# A nanobody against an MmcQ/YjbR family DNA-binding protein

The surface this nanobody covers is mostly helical, with acidic side chains set around a hydrophobic patch and neighbouring loops completing the site. It belongs to the target, an MmcQ/YjbR family DNA-binding protein from the Terrabacteria group. All structures and outcomes here are predicted by a structural model, so they are plausible but have not been verified by measurement.

Target sequence: MVTVEDVREVARRLPRTTEHLIHDRVKFRVGKIVYVAFSRDEETMGFAFPREEREALVASQPTVFHLPGATDLRFAWAQAWLATLDHRQMHELVTDAWRMVVPKRVSAAHVAALPDP

Starting nanobody: QVQLQESGGGLVQPGSSLRLSCAASGFTFDEYNMAWVRQAPGKGPEWVSSISADGNRAWYATSVKGRFSISRDNPSKTLYLQMNSLRPEDSAVYYCARLRKYSSLHLLDYRGQGTQVTVSS

Predicted starting complex, target first:
């Protein structure tokens, strides 16, 4: 059970992230590029994800993940039900979506600053 | 120096079978989930099938389920794709791919150079 606030706590720590409210939907961007967006009812989270891998993602956990609607199928994008998404998956997903939209030097610097395991 | 080398492609008639192989080196093969991805001319990459590191779980795209079977032989570091009842729409370059270790998201991190499969009359 993940909330928008849980995602915000992760996203606000990711470099260059800004939060926007656009047509009653919370969105997280790097510059002009949205990497996480919520539905208006906040039941689903969309996120940047490779097109070639999203069917595998859905097949692995179809109660958690689903394909985007027809208008978004052309984008590198996938969706999750917040009610079934766990916090560890959410953290990994949001961080990887952010990694897709920042320059490699920015993501590498962020990884280097993380605590030692 | 992860290396994935696909083989077994060719030109076949509709309804035929074909078995693809992928030789893996440069990593601990039995610790990684693996996948097959294909790409037809003028189209984006399409996920075909994945298999767990121990070989006990397999996943298939809807378009190939019931016709294709993924398997692996960990001692020989080899991934396979058995393709039955081939159709012209299965024509593509087929790539062997490794999934990112420890990721719950089943993301790819390496793929080979591919092997061509052509299904035509």

Residues are numbered sequentially along each chain, without an antibody numbering scheme. In the starting design, the binder's framework residues P45, W47 and T62 meet the target helix carrying E52, E55, A56 and A59. The other contacts come from the binder's CDR3 loop, which reaches the target's hydrophobic F49, P50, L57 and L93 and its acidic E53, E92 and D96.

Every swap below lies in CDR3. Each variant is made from, and compared with, the parent sequence, meaning the best design up to that point.

## Binder positions 107 and 108, around target E53

What happens when L107R replaces a leucine with a long, positively charged side chain?

Result: Predicted affinity increases. The leucine rests against target F49, P50 and E53. Arginine still lies against F49 and P50, and it adds salt bridges to target E53 and D96. Its hydrocarbon stem and charged tip seem well matched to a spot where nonpolar and acidic surfaces meet. Elsewhere, binder S104 gains a backbone hydrogen bond to target Q61, and binder L105 reaches target F65. L107R is carried forward.

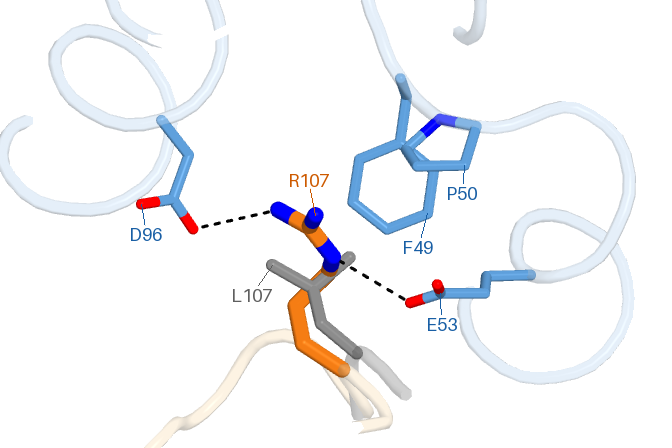
L107R, with the old side chain in gray, the new one in orange, and target F49, P50, E53 and D96 in blue. Dashes in these pictures mark polar contacts in a single prediction; the description keeps to bonds found in a majority of the models.

How does L108I, which moves the side chain's branch closer to the backbone, affect the design?

Result: The predicted effect is positive. Leucine packs against target E53 and bonds to it through the backbone, whereas isoleucine only grazes it. Binder S104 also trades its hydrogen bonds with target E92 for a bond to target Q89. These contacts do not readily explain the gain. L108I joins L107R in the parent sequence.

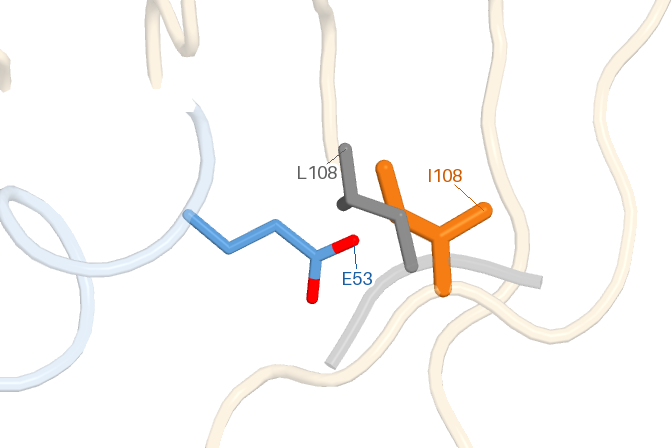
L108I beside target E53.

What does R107I do by placing a branched hydrocarbon at position 107?

Result: It decreases predicted affinity. Isoleucine touches target F49 but loses P50 and cannot form arginine's salt bridges to E53 and D96. Binder H106 also leaves target S60. The missing charge is a likely cause, and R107 stays.

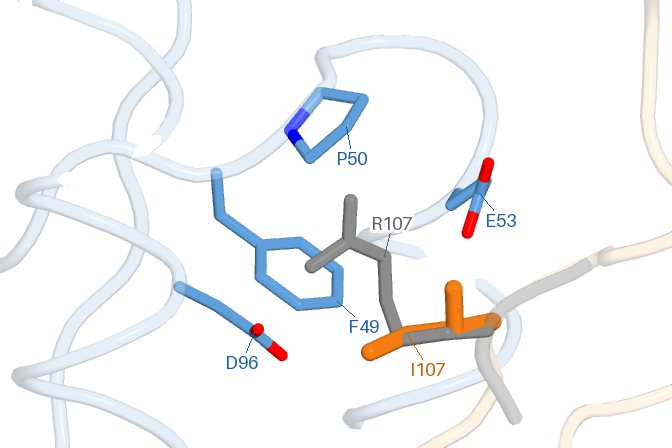
R107I among target F49, P50, E53 and D96.

And R107L, which restores the starting leucine while I108 is in place?

Result: Predicted affinity decreases sharply. Like isoleucine, leucine keeps only the contact with target F49, giving up P50 and the salt bridges. Both variants suggest that hydrophobic packing alone serves this position poorly, although the contacts do not show why leucine costs more. The parent sequence keeps its arginine.

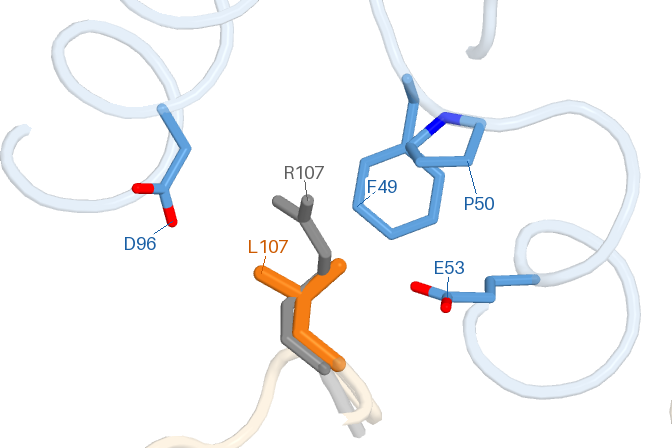
R107L with target F49, P50, E53 and D96.

## Binder positions 103 to 106, between the target helices

What follows when S103Y exchanges a small serine for an aromatic ring?

Result: The predicted effect is negative. Serine hydrogen-bonds to target E92. Tyrosine bonds to the backbone of E92 and to target D96, packs against both, and binder S104 regains its bonds to E92. However, binder R100 loses a salt bridge it makes to E92 in the parent sequence, S104 loses target Q89, and binder H106 loses target S60. The ring may disturb its neighbours by more than it contributes, and S103 is retained.

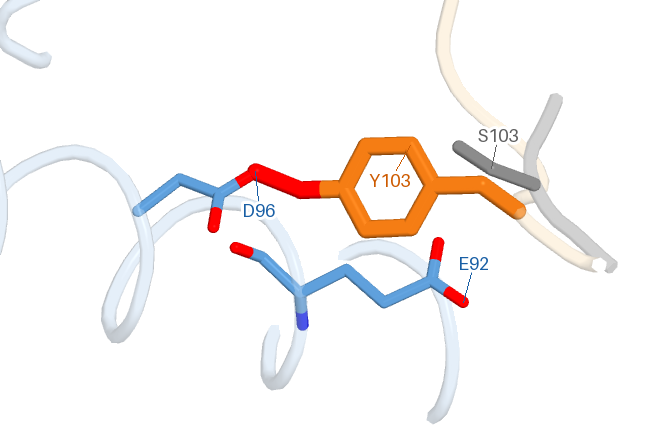
S103Y next to target E92 and D96.

How does the design respond to H106Y, a larger ring at position 106?

Result: Predicted affinity is essentially unchanged. Histidine lies against target A56 and S60, and tyrosine keeps only S60. Binder R57 gains packing and a hydrogen bond at target S60, and binder W59 meets target A59, while binder S104 loses its bond to target Q89. Gains and losses may cancel. The swap is not adopted.

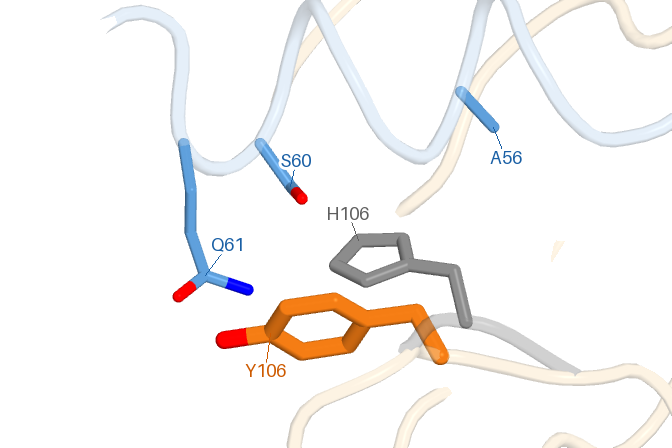
H106Y near target A56, S60 and Q61.

What is the effect of S104M, which replaces a hydroxyl with a flexible nonpolar chain?

Result: The predicted effect is neutral. Methionine gives up serine's hydrogen bond to target Q89 but preserves the backbone bond to target Q61. In this parent sequence, the backbone at 104 may matter more than the side chain. Serine remains.

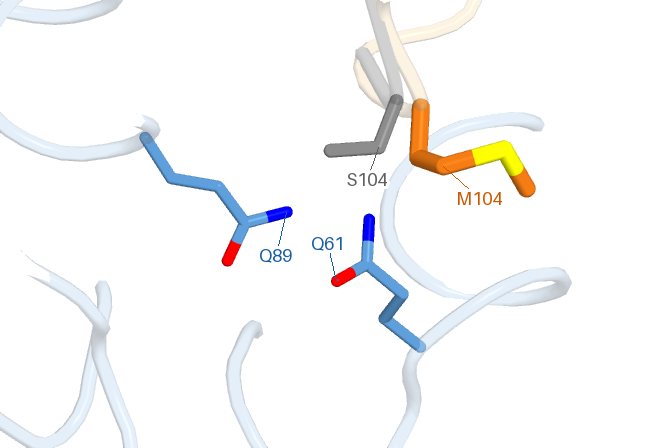
S104M with target Q61 and Q89.

What happens when L105D introduces a short acidic side chain?

Result: There is a large decrease in predicted affinity. Leucine nestles among target L57, F65, E92 and L93. Aspartate leaves these, touches target F49 and sits near the like charge of target D96. Binder R100 and S103 also lose their links to target E92, and binder S104 loses target Q61. Lost hydrophobic packing and charge repulsion probably both contribute. The variant is dropped.

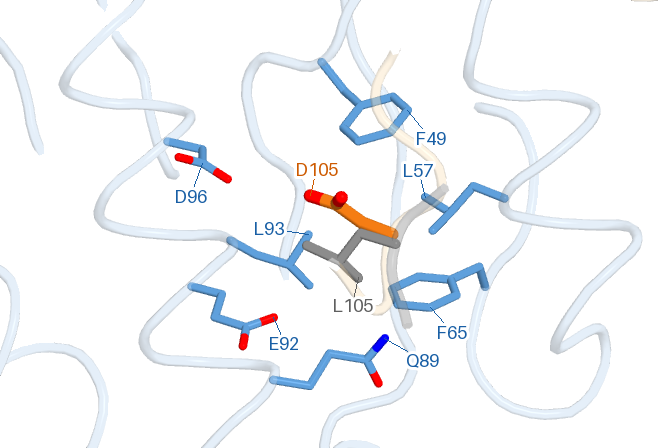
L105D amid target F49, L57, F65, E92, L93 and D96.

How does L105Y, with a ring and a hydroxyl at the same position, compare?

Result: Predicted affinity increases. Tyrosine keeps leucine's contacts with target L57, F65, E92 and L93, adds F49, and hydrogen-bonds to the backbone of E92 and to D96. The ring appears to cover the hydrophobic patch while the hydroxyl finds polar partners at its edge.

Nearby, binder S104 now bonds to target Q89 through its backbone instead of its side chain and regains its bonds to target E92, while binder H106 leaves target S60. The parent sequence becomes L105Y/L107R/L108I.

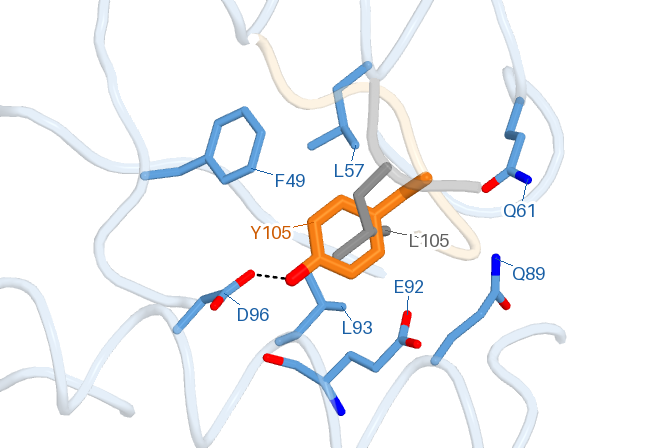
L105Y surrounded by target F49, L57, E92, L93 and D96.

## Binder position 108, beside target E52 and E53

With Y105 present, what does the reversion I108L do?

Result: Predicted affinity stays about level. In this parent sequence, isoleucine packs against target E53 and forms a backbone hydrogen bond to it, and leucine does the same. Binder H106 loses its hydrogen bond to E53 at no evident cost. The earlier advantage of isoleucine thus seems to depend on the rest of the loop. I108 is kept.

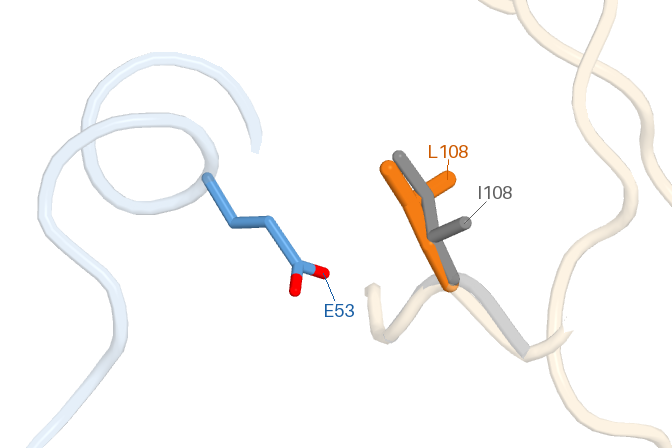
I108L alongside target E53.

What if I108Y puts an aromatic side chain there?

Result: The swap has a negative predicted effect. Tyrosine preserves the packing and backbone bond with target E53 and also reaches target E52, so the contacts offer no clear reason. A ring may suit this part of the loop less well than an aliphatic chain. The parent sequence is unchanged.

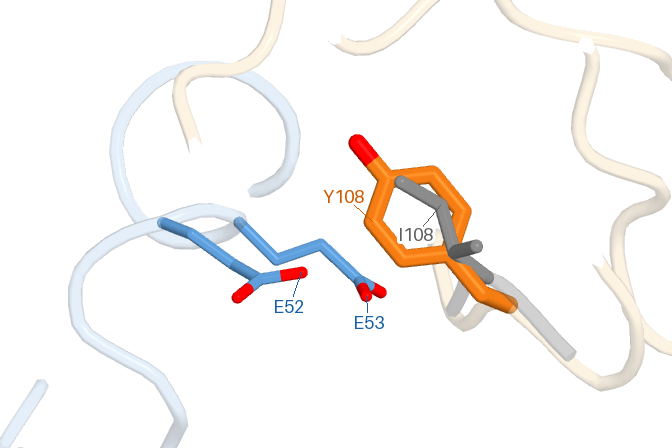
I108Y by target E52 and E53.

## Binder positions 102 and 106, at the margins of the hydrophobic patch

What comes of Y102K, which adds a positive charge to the loop?

Result: It makes no appreciable difference to predicted affinity. Tyrosine's backbone hydrogen-bonds to target R88, while lysine only brushes target R88 and E92. That bond seems to contribute little, and the new charge forms no salt bridge. Y102 stays.

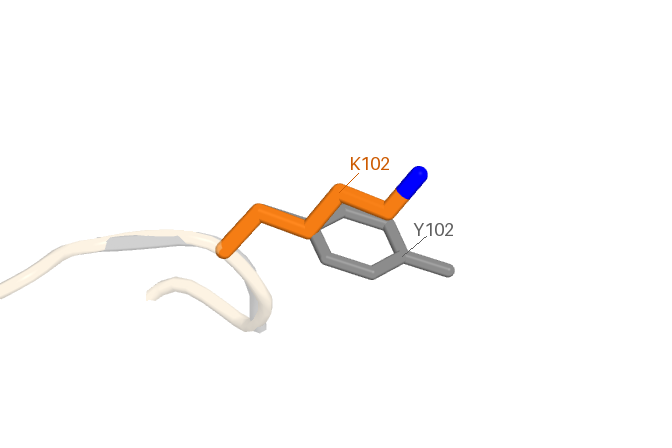
Y102K, with no target residue close enough to be drawn.

How does H106F fare, with a purely nonpolar ring in place of histidine?

Result: The predicted effect is neutral. Histidine now hydrogen-bonds to target E53 and rests on target A56. Phenylalanine lies against target S60 instead, and binder Y105 loses touch with target F65. The new packing may offset what is lost. The swap is not carried forward.

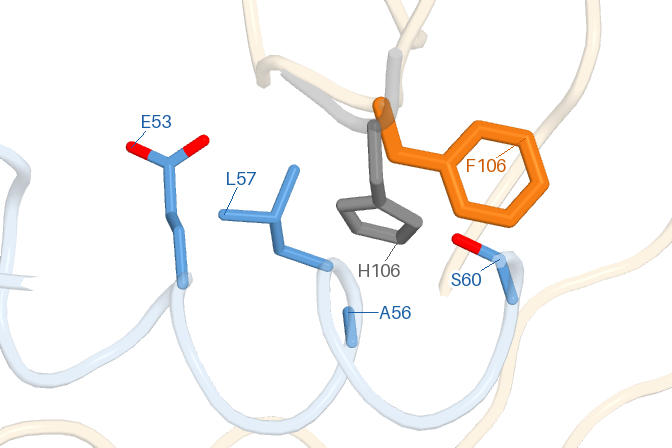
H106F with target E53, A56, L57 and S60.

What does H106Y do in a parent sequence that contains Y105?

Result: Predicted affinity decreases steeply. Tyrosine loses histidine's bond to target E53 and its packing on A56, making only glancing contact with target F49 and E53. Contacts shift along the loop: binder Y102 gains target D96, and binder S103 gains contacts with target R88 and E92. Meanwhile, binder R100 loses its salt bridge to target D96, binder S104 its backbone bond to target Q89, and binder Y105 its contact with target F65.

The same swap is neutral beside L105, so adjacent tyrosines may be hard to accommodate without rearranging the loop. H106 is retained.

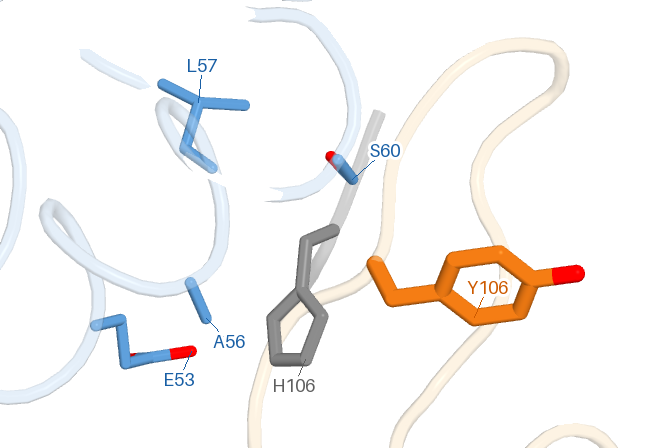
H106Y among target E53, A56, L57 and S60.

## Binder positions 108, 100 and 105, facing the target's acidic residues

What happens when I108H brings a polar ring next to target E53?

Result: The predicted effect is strongly negative. Histidine keeps isoleucine's packing and backbone bond with E53. Binder R107 gains packing on target D96, and binder H106 loses its bond to target E53. That bond also disappears in the neutral I108L variant, so the contacts do not account for the size of the drop. As with I108Y, a preference for an aliphatic side chain is plausible, and I108 remains.

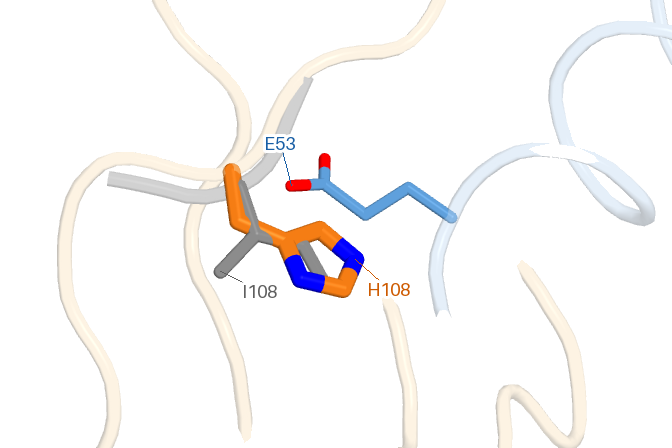
I108H next to target E53.

How does R100Y, trading a charge for an aromatic ring, change the design?

Result: Predicted affinity decreases greatly. Arginine forms a salt bridge with target D96, despite lying near the positive target R99. Tyrosine finds no lasting contact with the target. Binder S104, H106 and R107 also lose contacts with target Q61, E53 and F49, respectively. The salt bridge probably outweighs the nearby repulsion and helps hold the loop in place. R100 is kept.

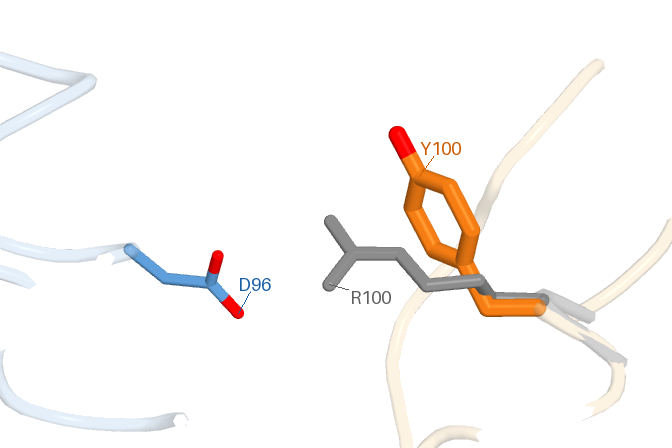
R100Y near target D96.

What does Y105R do by offering a positive charge near target E92 and D96?

Result: The predicted effect is large and negative. Tyrosine packs against target F49, L57, F65, E92 and L93 and hydrogen-bonds to E92 and D96. With arginine, the model yields no reliable bound arrangement, so new contacts cannot be described. Together with L105D, this suggests that the site needs an uncharged, largely hydrophobic occupant. Y105 stays.

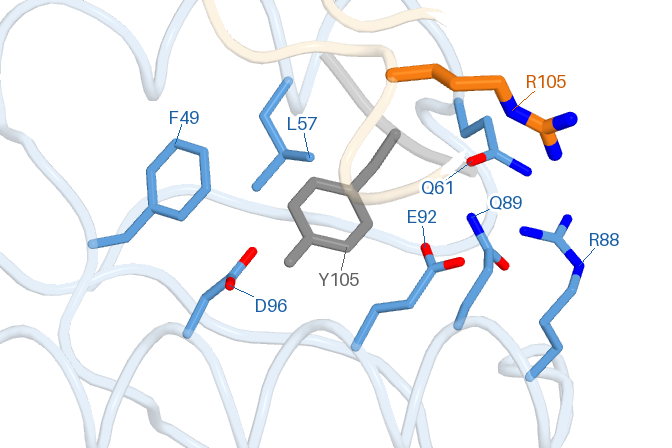
Y105R with target F49, L57, Q61, R88, Q89, E92 and D96.

## The interface as a whole

The best design is L105Y/L107R/L108I. Its predicted affinity is far higher than that of the starting nanobody, and its interface is modelled with confidence.

Final nanobody: QVQLQESGGGLVQPGSSLRLSCAASGFTFDEYNMAWVRQAPGKGPEWVSSISADGNRAWYATSVKGRFSISRDNPSKTLYLQMNSLRPEDSAVYYCARLRKYSSYHRIDYRGQGTQVTVSS

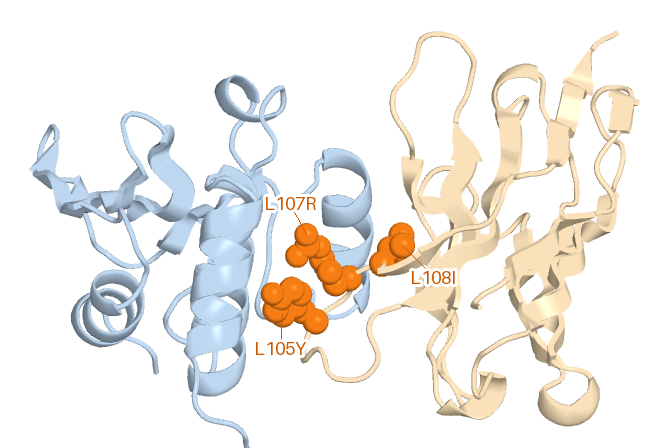
The final complex, with the target in pale blue, the binder in pale orange and the side chains changed by L105Y/L107R/L108I as orange spheres.

The predictions favor a hydrophobic anchor flanked by well-placed positive charges. At binder position 105, tyrosine is the best residue tried, covering target F49, L57, F65 and L93 while bonding to E92 and D96. Arginine is preferred at binder position 107, where it lies on target F49 and P50 and pairs with E53 and D96, and at binder position 100, where it also pairs with D96.

Around this core, the binder does best with isoleucine or leucine at 108, and with serine rather than tyrosine at 103. Its positions 102 and 104 tolerate the swaps tried, and 106 accepts histidine or phenylalanine. Binder P45, W47, W59 and T62 extend the interface along the target helix from E52 to S60, though no variant tests them.

The predictions argue against a charge of either sign at binder position 105, removing the arginine at 100 or 107, a ring at 108, and tyrosine at 106 alongside Y105. They also caution against adding bulk simply to touch more of the target, since a larger side chain can gain contacts while predicted affinity decreases.